# Shaping a nanobody against a phage glutaredoxin

The target is GrxC, a glutaredoxin-related protein from an uncultured Caudovirales phage, and the binder is a nanobody of 121 residues. Every structure and outcome here is a computational prediction, not an assay result.

Target sequence: MTYTIYGRSGCQPCQQAKALLESKGEEFKYMDVLDLPKEELGDFLSKGFKTVPQIFWEETHIGGLDALKQRINKEI

Starting nanobody: QVQLVESGGGLVQAGGSLRLSCAASGFTLSDKYVHWYRQAPGKEREWVAAILVIYDITHYADSVKGRFTISRDNAKNTVYLQMNSLKPEDTAVYYCNVGEPLPPPGSPEYWGQGTQVTVSS

Here is the predicted structure of the unmutated complex.
């Protein structure tokens, strides 16, 4: 099972989320929200997400970078 | 100079309509994510509607769905909020906000000065 990071170019917190998961050896997908099909981008925006990154474990929304840090630190 | 100027506010009776405008100068709206927010006295600013201008993708808060319509006119570098079936609860200062779509937290964004909408019963 895997993480999914929704991010975009020019997003330092998105890169930090990638680096954090890489440093822990976690599997993840990275989705650039600006590369999503128009309908999928519309659905993403309709859920009320205002910023990137938005990070999921499987289908569960974890949150952004700070939420990921909290999750990973507790798994130590 | 980057500027956003809201206009079109005013006093209207319940059931009436207003169209707000958000005109940009100093930059182009066509690749931006434009939001309308509103703030009533003593309340927190609340999100109303948004448009991803390049794709004409629109979203609305549940409280305004079916009554408000956000639209664009790229030739005038302007976004509109058509407000129909207005209620006293819609009374607020309406602000336009412009930024990149889904930016990182703390990214630059621009706010207009606001336009007052007052809906009398």
């Amino acid at each position: 099972m895997t993480y999914t990071i929704y991010g975009r170019s020019g997003c330092q917190p998105c890169q930090q989320a990638k680096a954090l998961l890489e440093s822990k050896g976690e599997e993840f997908k990275y989705m650039d929200v600006l590369d999503l099909p128009k309908e999928e981008l519309g659905d993403f925006l309709s859920k009320g997400f205002k910023t990137v990154p938005q990070i999921f474990w499987e289908e569960t929304h974890i949150g952004g970078l700070d939420a990921l840090k909290q999750r990973i630190n507790k798994e130590i | 100079q980057v500027q956003l100027v809201e206009s079109g506010g005013g006093l209207v009776q319940a059931g009436g309509s207003l169209r707000l405008s958000c005109a940009a100068s100093g930059f182009t709206l066509s690749d931006k994510y434009v939001h309308w927010y509103r703030q009533a006295p003593g309340k927190e600013r609340e999100w109303v509607a948004a448009i991803l201008v390049i794709y004409d993708i629109t979203h609305y808060a549940d409280s305004v769905k079916g009554r408000f319509t956000i639209s664009r006119d790229n030739a005038k570098n302007t976004v509109y909020l058509q407000m129909n079936s207005l209620k006293p609860e819609d009374t607020a200062v309406y602000y336009c906000n412009v930024g990149e779509p889904l930016p990182p937290p703390g990214s630059p964004e621009y706010w207009g000065q606001g336009t007052q909408v007052t809906v009398s019963s």

Residues are numbered sequentially along each chain, not by an antibody scheme. In the starting model, the binder's Tyr33 in CDR1 and Leu52, Tyr55, Ile57 and His59 in CDR2 lie along the target's helical stretch from Lys38 to Ser46. CDR3, from Pro101 to Pro105, reaches the target's loops around Arg8 and Val52, with Leu102 settled among mostly hydrophobic side chains.

All mutations are in the binder. Each mutant is made from the working design, the best so far, and compared with it.

## p.Tyr33Ile

Tyr33 in CDR1 rests against the target's Leu45. Would one expect the isoleucine mutant to bind less well?

No, better binding is predicted, and it becomes the working design. Ile33 only grazes Leu45, and the binder's His59 loses contact with the target's Gly42. The contacts do not explain the gain, though a smaller side chain may fit more easily here.

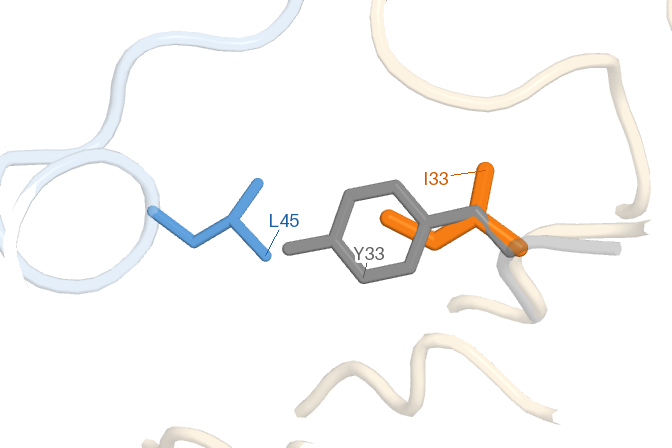
p.Tyr33Ile beside the target's Leu45, with the old side chain gray, the new one orange and target residues blue. Only one of the repeated predictions is pictured each time, with dashes for its possible hydrogen bonds; the text follows the consensus of the predictions, so the two can differ.

## p.Tyr55Ile/p.Pro101Leu

Tyr55 in CDR2 leans on the target's Lys38 and Leu41, while the backbone of Pro101 in CDR3 hydrogen-bonds to its Arg8. Does replacing both reduce predicted affinity?

Yes, sharply, and the mutant has no reliable placement on the target. Losing proline may loosen CDR3, but either mutation could be responsible.

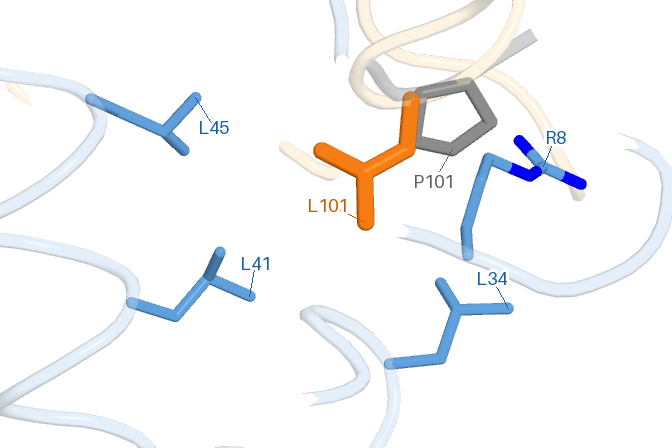
p.Pro101Leu with the target's Arg8, Leu34, Leu41 and Leu45.

## p.Pro103Asp/p.Pro104Tyr

In CDR3, Pro103 makes a backbone-to-backbone hydrogen bond with the target's Val52, and Pro104 sits against its Cys11 and Pro13. Is this pair a gain, a loss or neutral for predicted binding?

A large loss, with no dependable binding arrangement. Consecutive prolines restrict a backbone, so replacing both may sacrifice the shape that presents the loop to Val52.

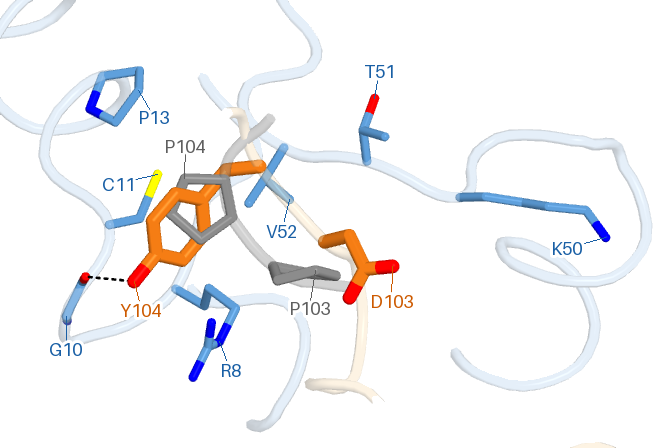
p.Pro103Asp/p.Pro104Tyr near the target's Arg8, Cys11, Pro13, Thr51 and Val52.

## p.His35Trp

His35 in CDR1 just brushes the target's Lys50. Is weaker binding predicted with tryptophan?

Yes, far weaker binding is predicted, and the modelled position is uncertain. The larger ring may be hard to accommodate among its present neighbours.

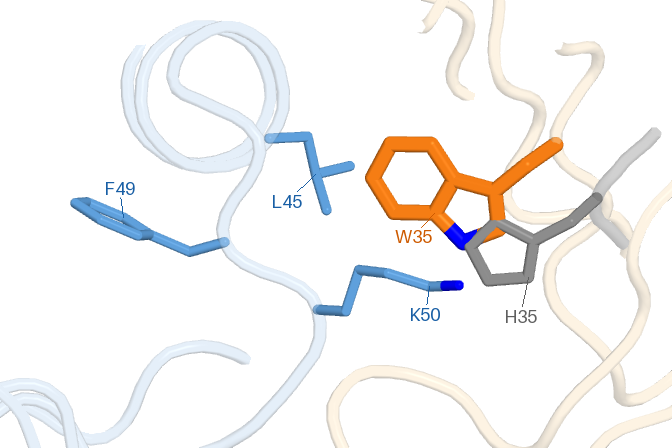
p.His35Trp with the target's Leu45, Phe49 and Lys50.

## p.Lys32Arg/p.Pro103Gly

Lys32 in CDR1 has no steady target contact, whereas Pro103 holds the backbone bond to the target's Val52. Do arginine and glycine here lower computed affinity?

Yes, greatly, and no convincing complex emerges. Trading a rigid proline for flexible glycine seems the likelier cause, although the conservative arginine mutation is not tested alone.

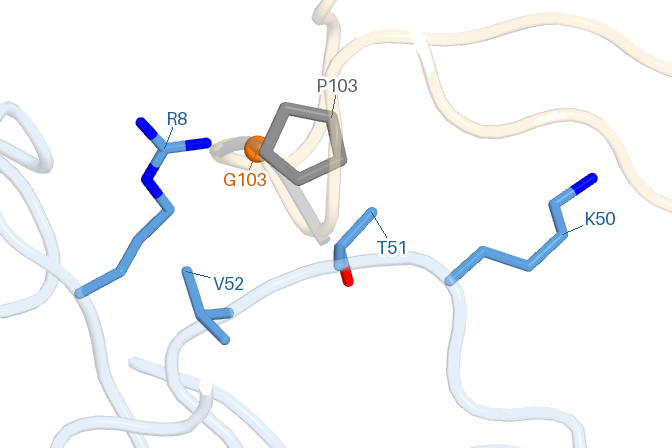
p.Pro103Gly with the target's Arg8, Lys50, Thr51 and Val52.

## p.Tyr55Glu/p.Glu100Ser

Tyr55 lies against the target's Lys38 and Leu41, and Glu100 in CDR3 lightly touches its Arg8. Should we expect a gain, a loss or no change?

A large predicted loss, with no trustworthy placement. Glutamate may suit the surface around Leu41 poorly, and serine removes a negative charge near Arg8, but their effects cannot be separated.

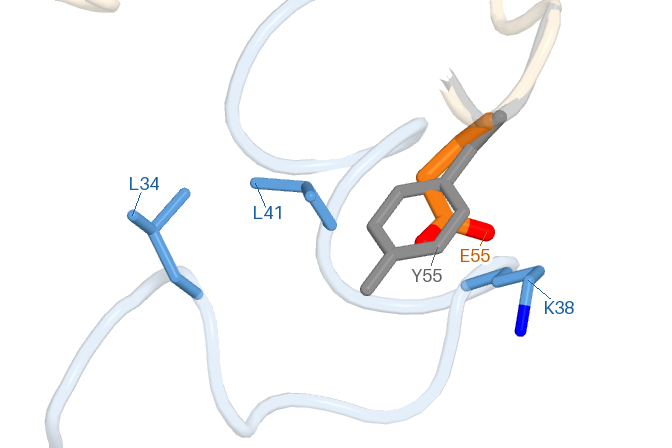
p.Tyr55Glu, laid onto the earlier design's pose, with the target's Leu34, Lys38 and Leu41.

## p.Tyr55Phe

Phenylalanine keeps the ring that meets the target's Lys38 and Leu41 and drops only the hydroxyl. Would one expect this mutant to bind less well?

Yes, weaker binding is predicted. Phe55 touches the same residues, so the contacts offer no explanation. Perhaps this position prefers a side chain with a polar tip.

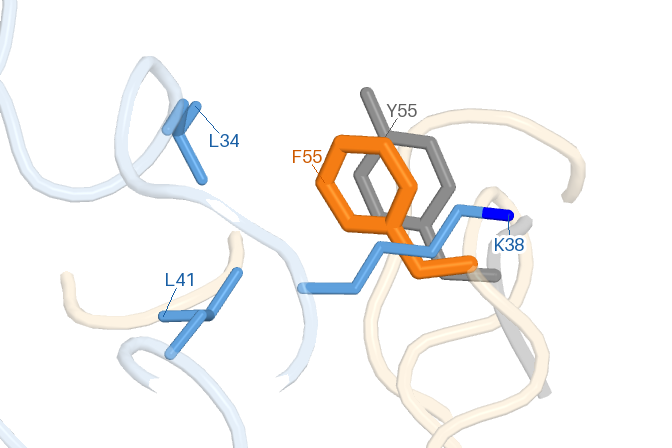
p.Tyr55Phe with the target's Leu34, Lys38 and Leu41.

## p.Leu102Glu

Leu102 in CDR3 nestles among the target's Val33, Phe44, Leu45 and Lys50. Does glutamate reduce the binder's predicted affinity?

Yes, severely, and the mutant cannot be placed with confidence. Burying a charge means stripping away its water, a cost this largely hydrophobic pocket probably cannot repay, even with Lys50 nearby.

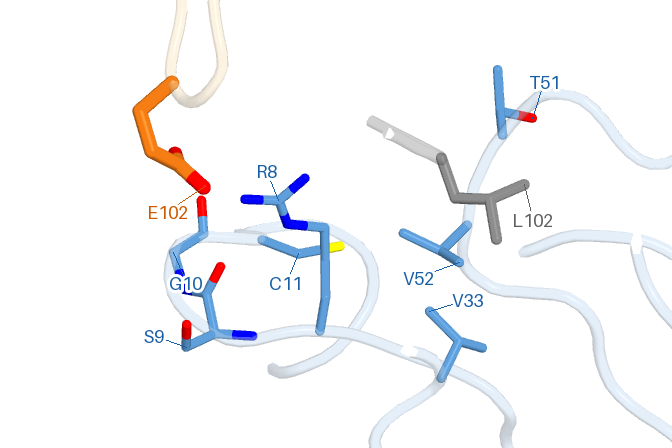
p.Leu102Glu, laid onto the earlier design's pose, near the target's Arg8, Cys11, Val33, Thr51 and Val52.

## p.His59Gly

His59 in CDR2 presses against the target's Leu45 and Ser46. Is removing its side chain a gain, a loss or neutral?

A predicted gain, and this mutant becomes the working design. Gly59 only skims the target's Gly42, Leu45 and Ser46, but the binder's framework now joins in: Trp47 meets Leu45 and Ser46, and Tyr37 meets Lys50. Meanwhile the binder's Tyr55 loses Lys38 and its Leu102 loses Lys50. Removing bulk apparently lets the target settle closer to the framework.

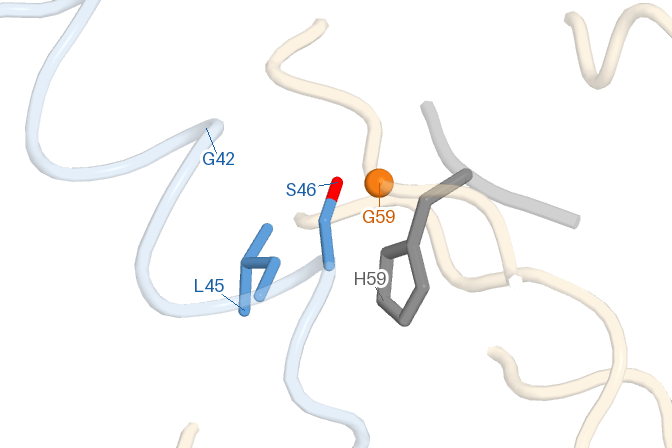
p.His59Gly with the target's Gly42, Leu45 and Ser46.

## p.Gly59Lys

Gly59 sits lightly against the target's Gly42, Leu45 and Ser46. Is poorer binding expected with lysine there?

Yes, much poorer binding is expected, with no well-defined complex. A long, charged side chain probably obstructs the close approach that glycine allows.

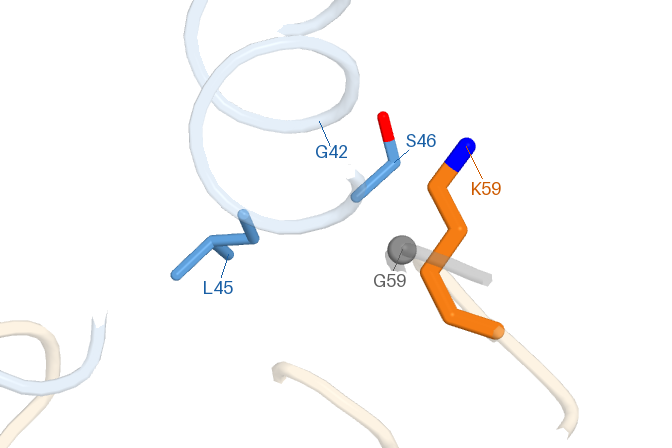
p.Gly59Lys with the target's Gly42, Leu45 and Ser46.

## p.His35Trp/p.Leu102Phe

His35 now rests on the target's Lys50, and Leu102 on its Val33, Phe44 and Leu45. Does enlarging both reduce predicted affinity?

No, it raises it, and both mutations enter the working design. Trp35 spreads across the target's Leu45, Gly48, Phe49 and Lys50, while Phe102 keeps leucine's partners and adds Leu34 and Leu41. The binder's Asn97 gains a hydrogen bond to Lys50, though its Tyr37 stops leaning on that residue and its Trp47 leaves Leu45.

The rings plausibly fill the hydrophobic surface more fully. Tryptophan alone fared badly earlier, so its value seems to depend on context, whether Gly59, Phe102 or both.

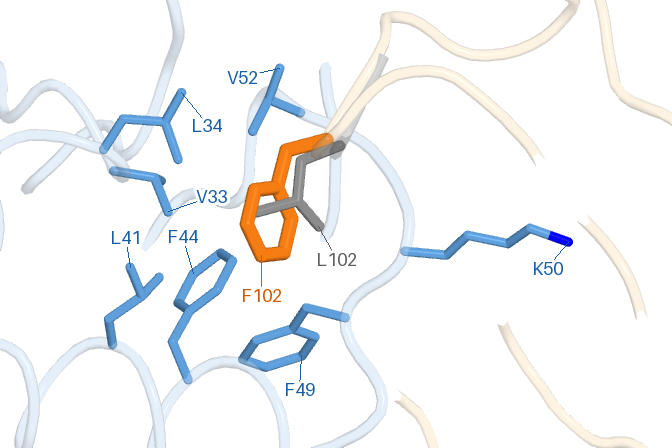
p.Leu102Phe amid the target's Val33, Leu34, Leu41, Phe44, Phe49, Lys50 and Val52.

## p.Phe102Tyr/p.Pro103Ile

Phe102 contacts the target's Val33, Leu34, Leu41, Phe44 and Leu45, and Pro103 bonds to the backbone of its Val52. Is this pair a gain, a loss or neutral?

A large predicted loss. Tyr102 gives up Leu34 and Leu41 and reaches Arg8, Lys50 and Val52. Ile103 merely brushes Thr51 and Val52 without the backbone bond, and the binder's Pro101 loses its bond to Arg8. The loop seems to shift, whether because of the added hydroxyl, the missing proline or both.

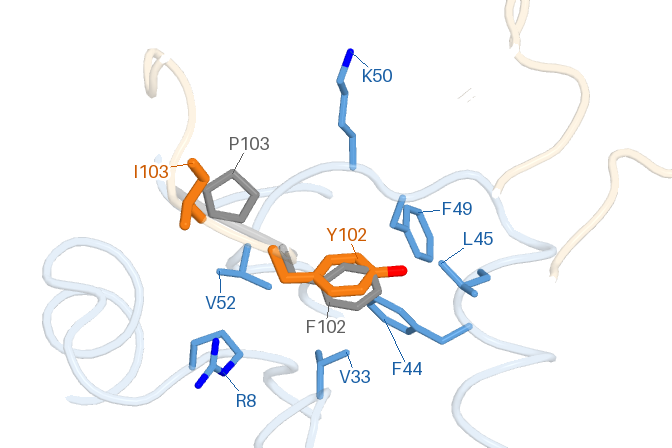
p.Phe102Tyr/p.Pro103Ile near the target's Arg8, Val33, Phe44, Leu45, Lys50 and Val52.

## p.Tyr55Arg

By now Tyr55 makes only faint contact with the target's Leu41. Would one expect the arginine mutant to bind less well?

No, comparable binding is expected, and the working design keeps tyrosine. Arg55 hydrogen-bonds to the backbone of the target's Leu34, but the binder's Leu52 loses Leu41 and its Pro104 loses Cys11. The new bond and the lost packing may roughly cancel.

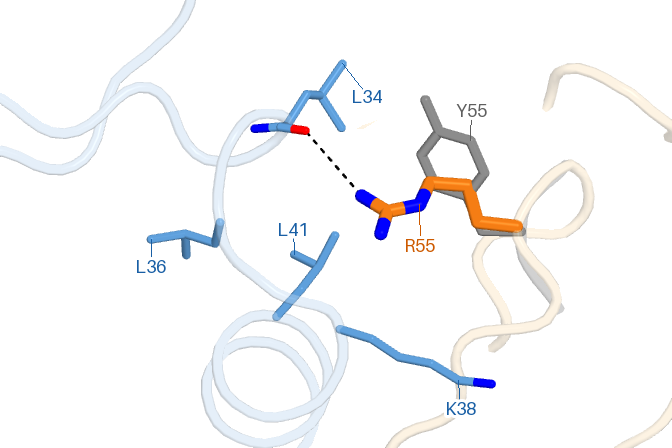
p.Tyr55Arg with the target's Leu34, Leu36, Lys38 and Leu41.

## p.Leu52Glu

Leu52 in CDR2 lies against the target's Leu41. Does glutamate lower computed affinity?

Yes, by a wide margin. Glu52 makes only glancing contact with the target's Leu41 and Leu45. The likely cost is exchanging a hydrophobic contact for a charge that neither leucine can satisfy.

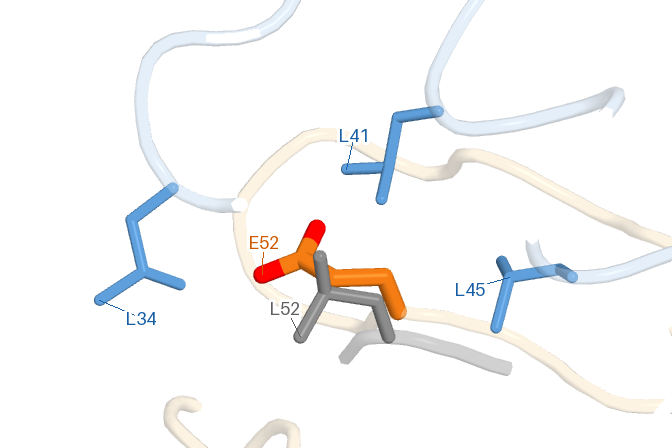
p.Leu52Glu with the target's Leu34, Leu41 and Leu45.

## p.Ile33Thr

Ile33 just grazes the target's Leu45. Is the smaller, more polar threonine a gain, a loss or neutral?

A predicted gain, and it joins the working design. Thr33 has no steady target contact, so no new interaction accounts for this. The progression from tyrosine through isoleucine to threonine suggests that this position does best by staying out of the way.

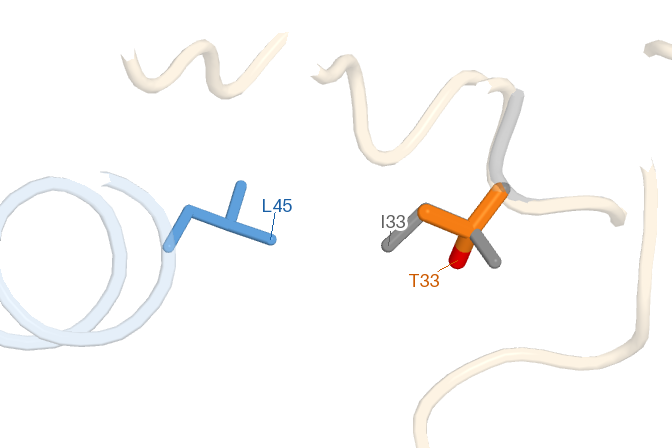
p.Ile33Thr beside the target's Leu45.

## p.Trp35Asp

Trp35 covers the target's Leu45, Gly48, Phe49 and Lys50. Is weaker binding expected with aspartate?

Yes, weaker binding is predicted, and tryptophan stays. Asp35 forms a salt bridge with Lys50 but gives up the rest. In this setting, broad packing appears to be worth more than the charge pair.

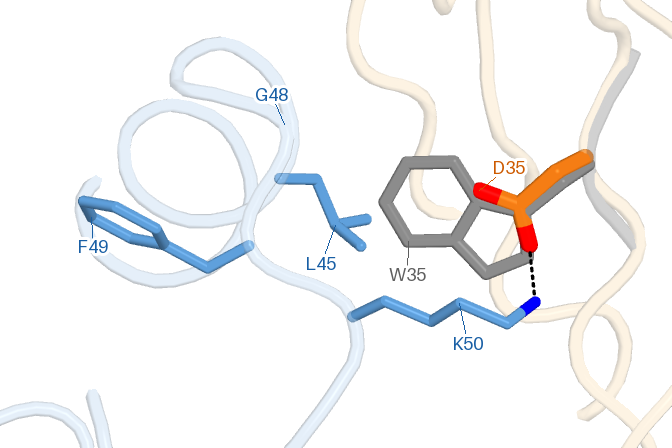
p.Trp35Asp with the target's Leu45, Gly48, Phe49 and Lys50.

## p.Trp35His/p.Gly59His

Trp35 spans the target's Leu45 and Gly48 to Lys50, while Gly59 skims its Gly42, Leu45 and Ser46. Does restoring both original histidines reduce predicted affinity?

Yes, heavily. His35 contacts only Lys50, and His59 only Ser46. The binder also loses Trp47's contact with Gly48, Tyr60's backbone hydrogen bond to Ser46 and Asn97's bond to Lys50. Less coverage at position 35 and renewed crowding at 59 may both contribute.

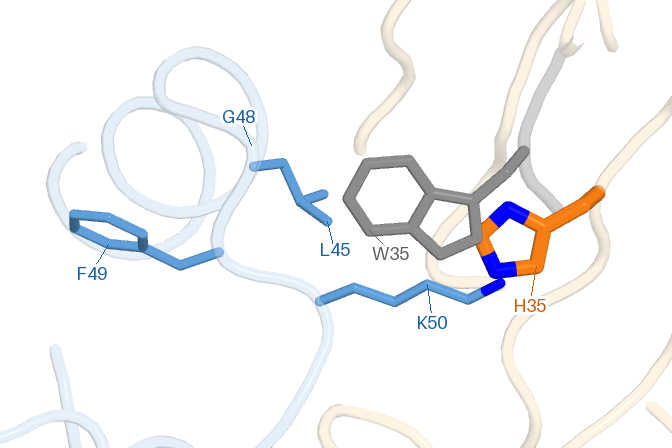
p.Trp35His with the target's Leu45, Gly48, Phe49 and Lys50.

## What this target wants from a binder

The best design carries p.Tyr33Thr/p.His35Trp/p.His59Gly/p.Leu102Phe. It is predicted to bind far better than the starting nanobody, with a confidently modelled interface.

Final nanobody: QVQLVESGGGLVQAGGSLRLSCAASGFTLSDKTVWWYRQAPGKEREWVAAILVIYDITGYADSVKGRFTISRDNAKNTVYLQMNSLKPEDTAVYYCNVGEPFPPPGSPEYWGQGTQVTVSS

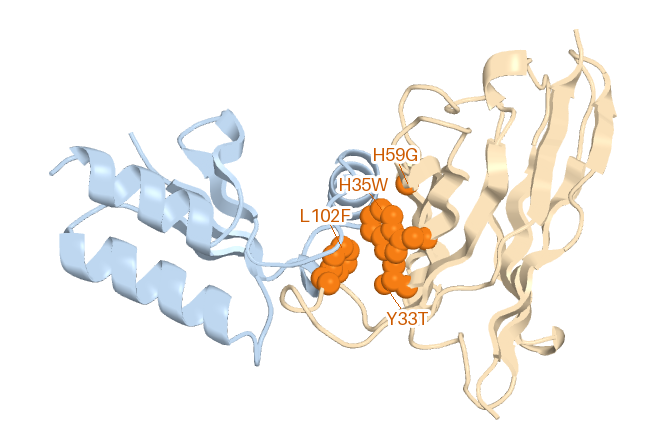
The whole final complex, with the target pale blue, the binder pale orange and side chains that differ from the start as orange spheres.

The predictions favor a hydrophobic centre. The binder's Phe102 sits among the target's Val33, Leu34, Leu41, Phe44 and Leu45, and its Trp35 covers Leu45 and Gly48 to Lys50. These rings succeed together in a design with Gly59, and phenylalanine is never tested alone. The binder's Leu52 and Ile57 add nonpolar contact with the target's Leu41.

Polar contacts surround that centre. The target's Lys50 takes hydrogen bonds from the binder's Tyr37 and Asn97 and a salt bridge from Glu109. The backbones of the binder's Tyr60, Pro101 and Pro103 bond to the target's Ser46, Arg8 and Val52, respectively. Keeping the CDR3 prolines looks prudent, since every mutant replacing Pro101, Pro103 or Pro104 fares far worse, though none does so in isolation.

The predictions also favor small residues facing the target's helix around Leu45, namely threonine at binder position 33 and glycine at 59, and they accept tyrosine or arginine at 55. They disfavor glutamate at 52 or 102, lysine or histidine at 59, phenylalanine at 55, and trading the broad packing of Trp35 for a salt bridge.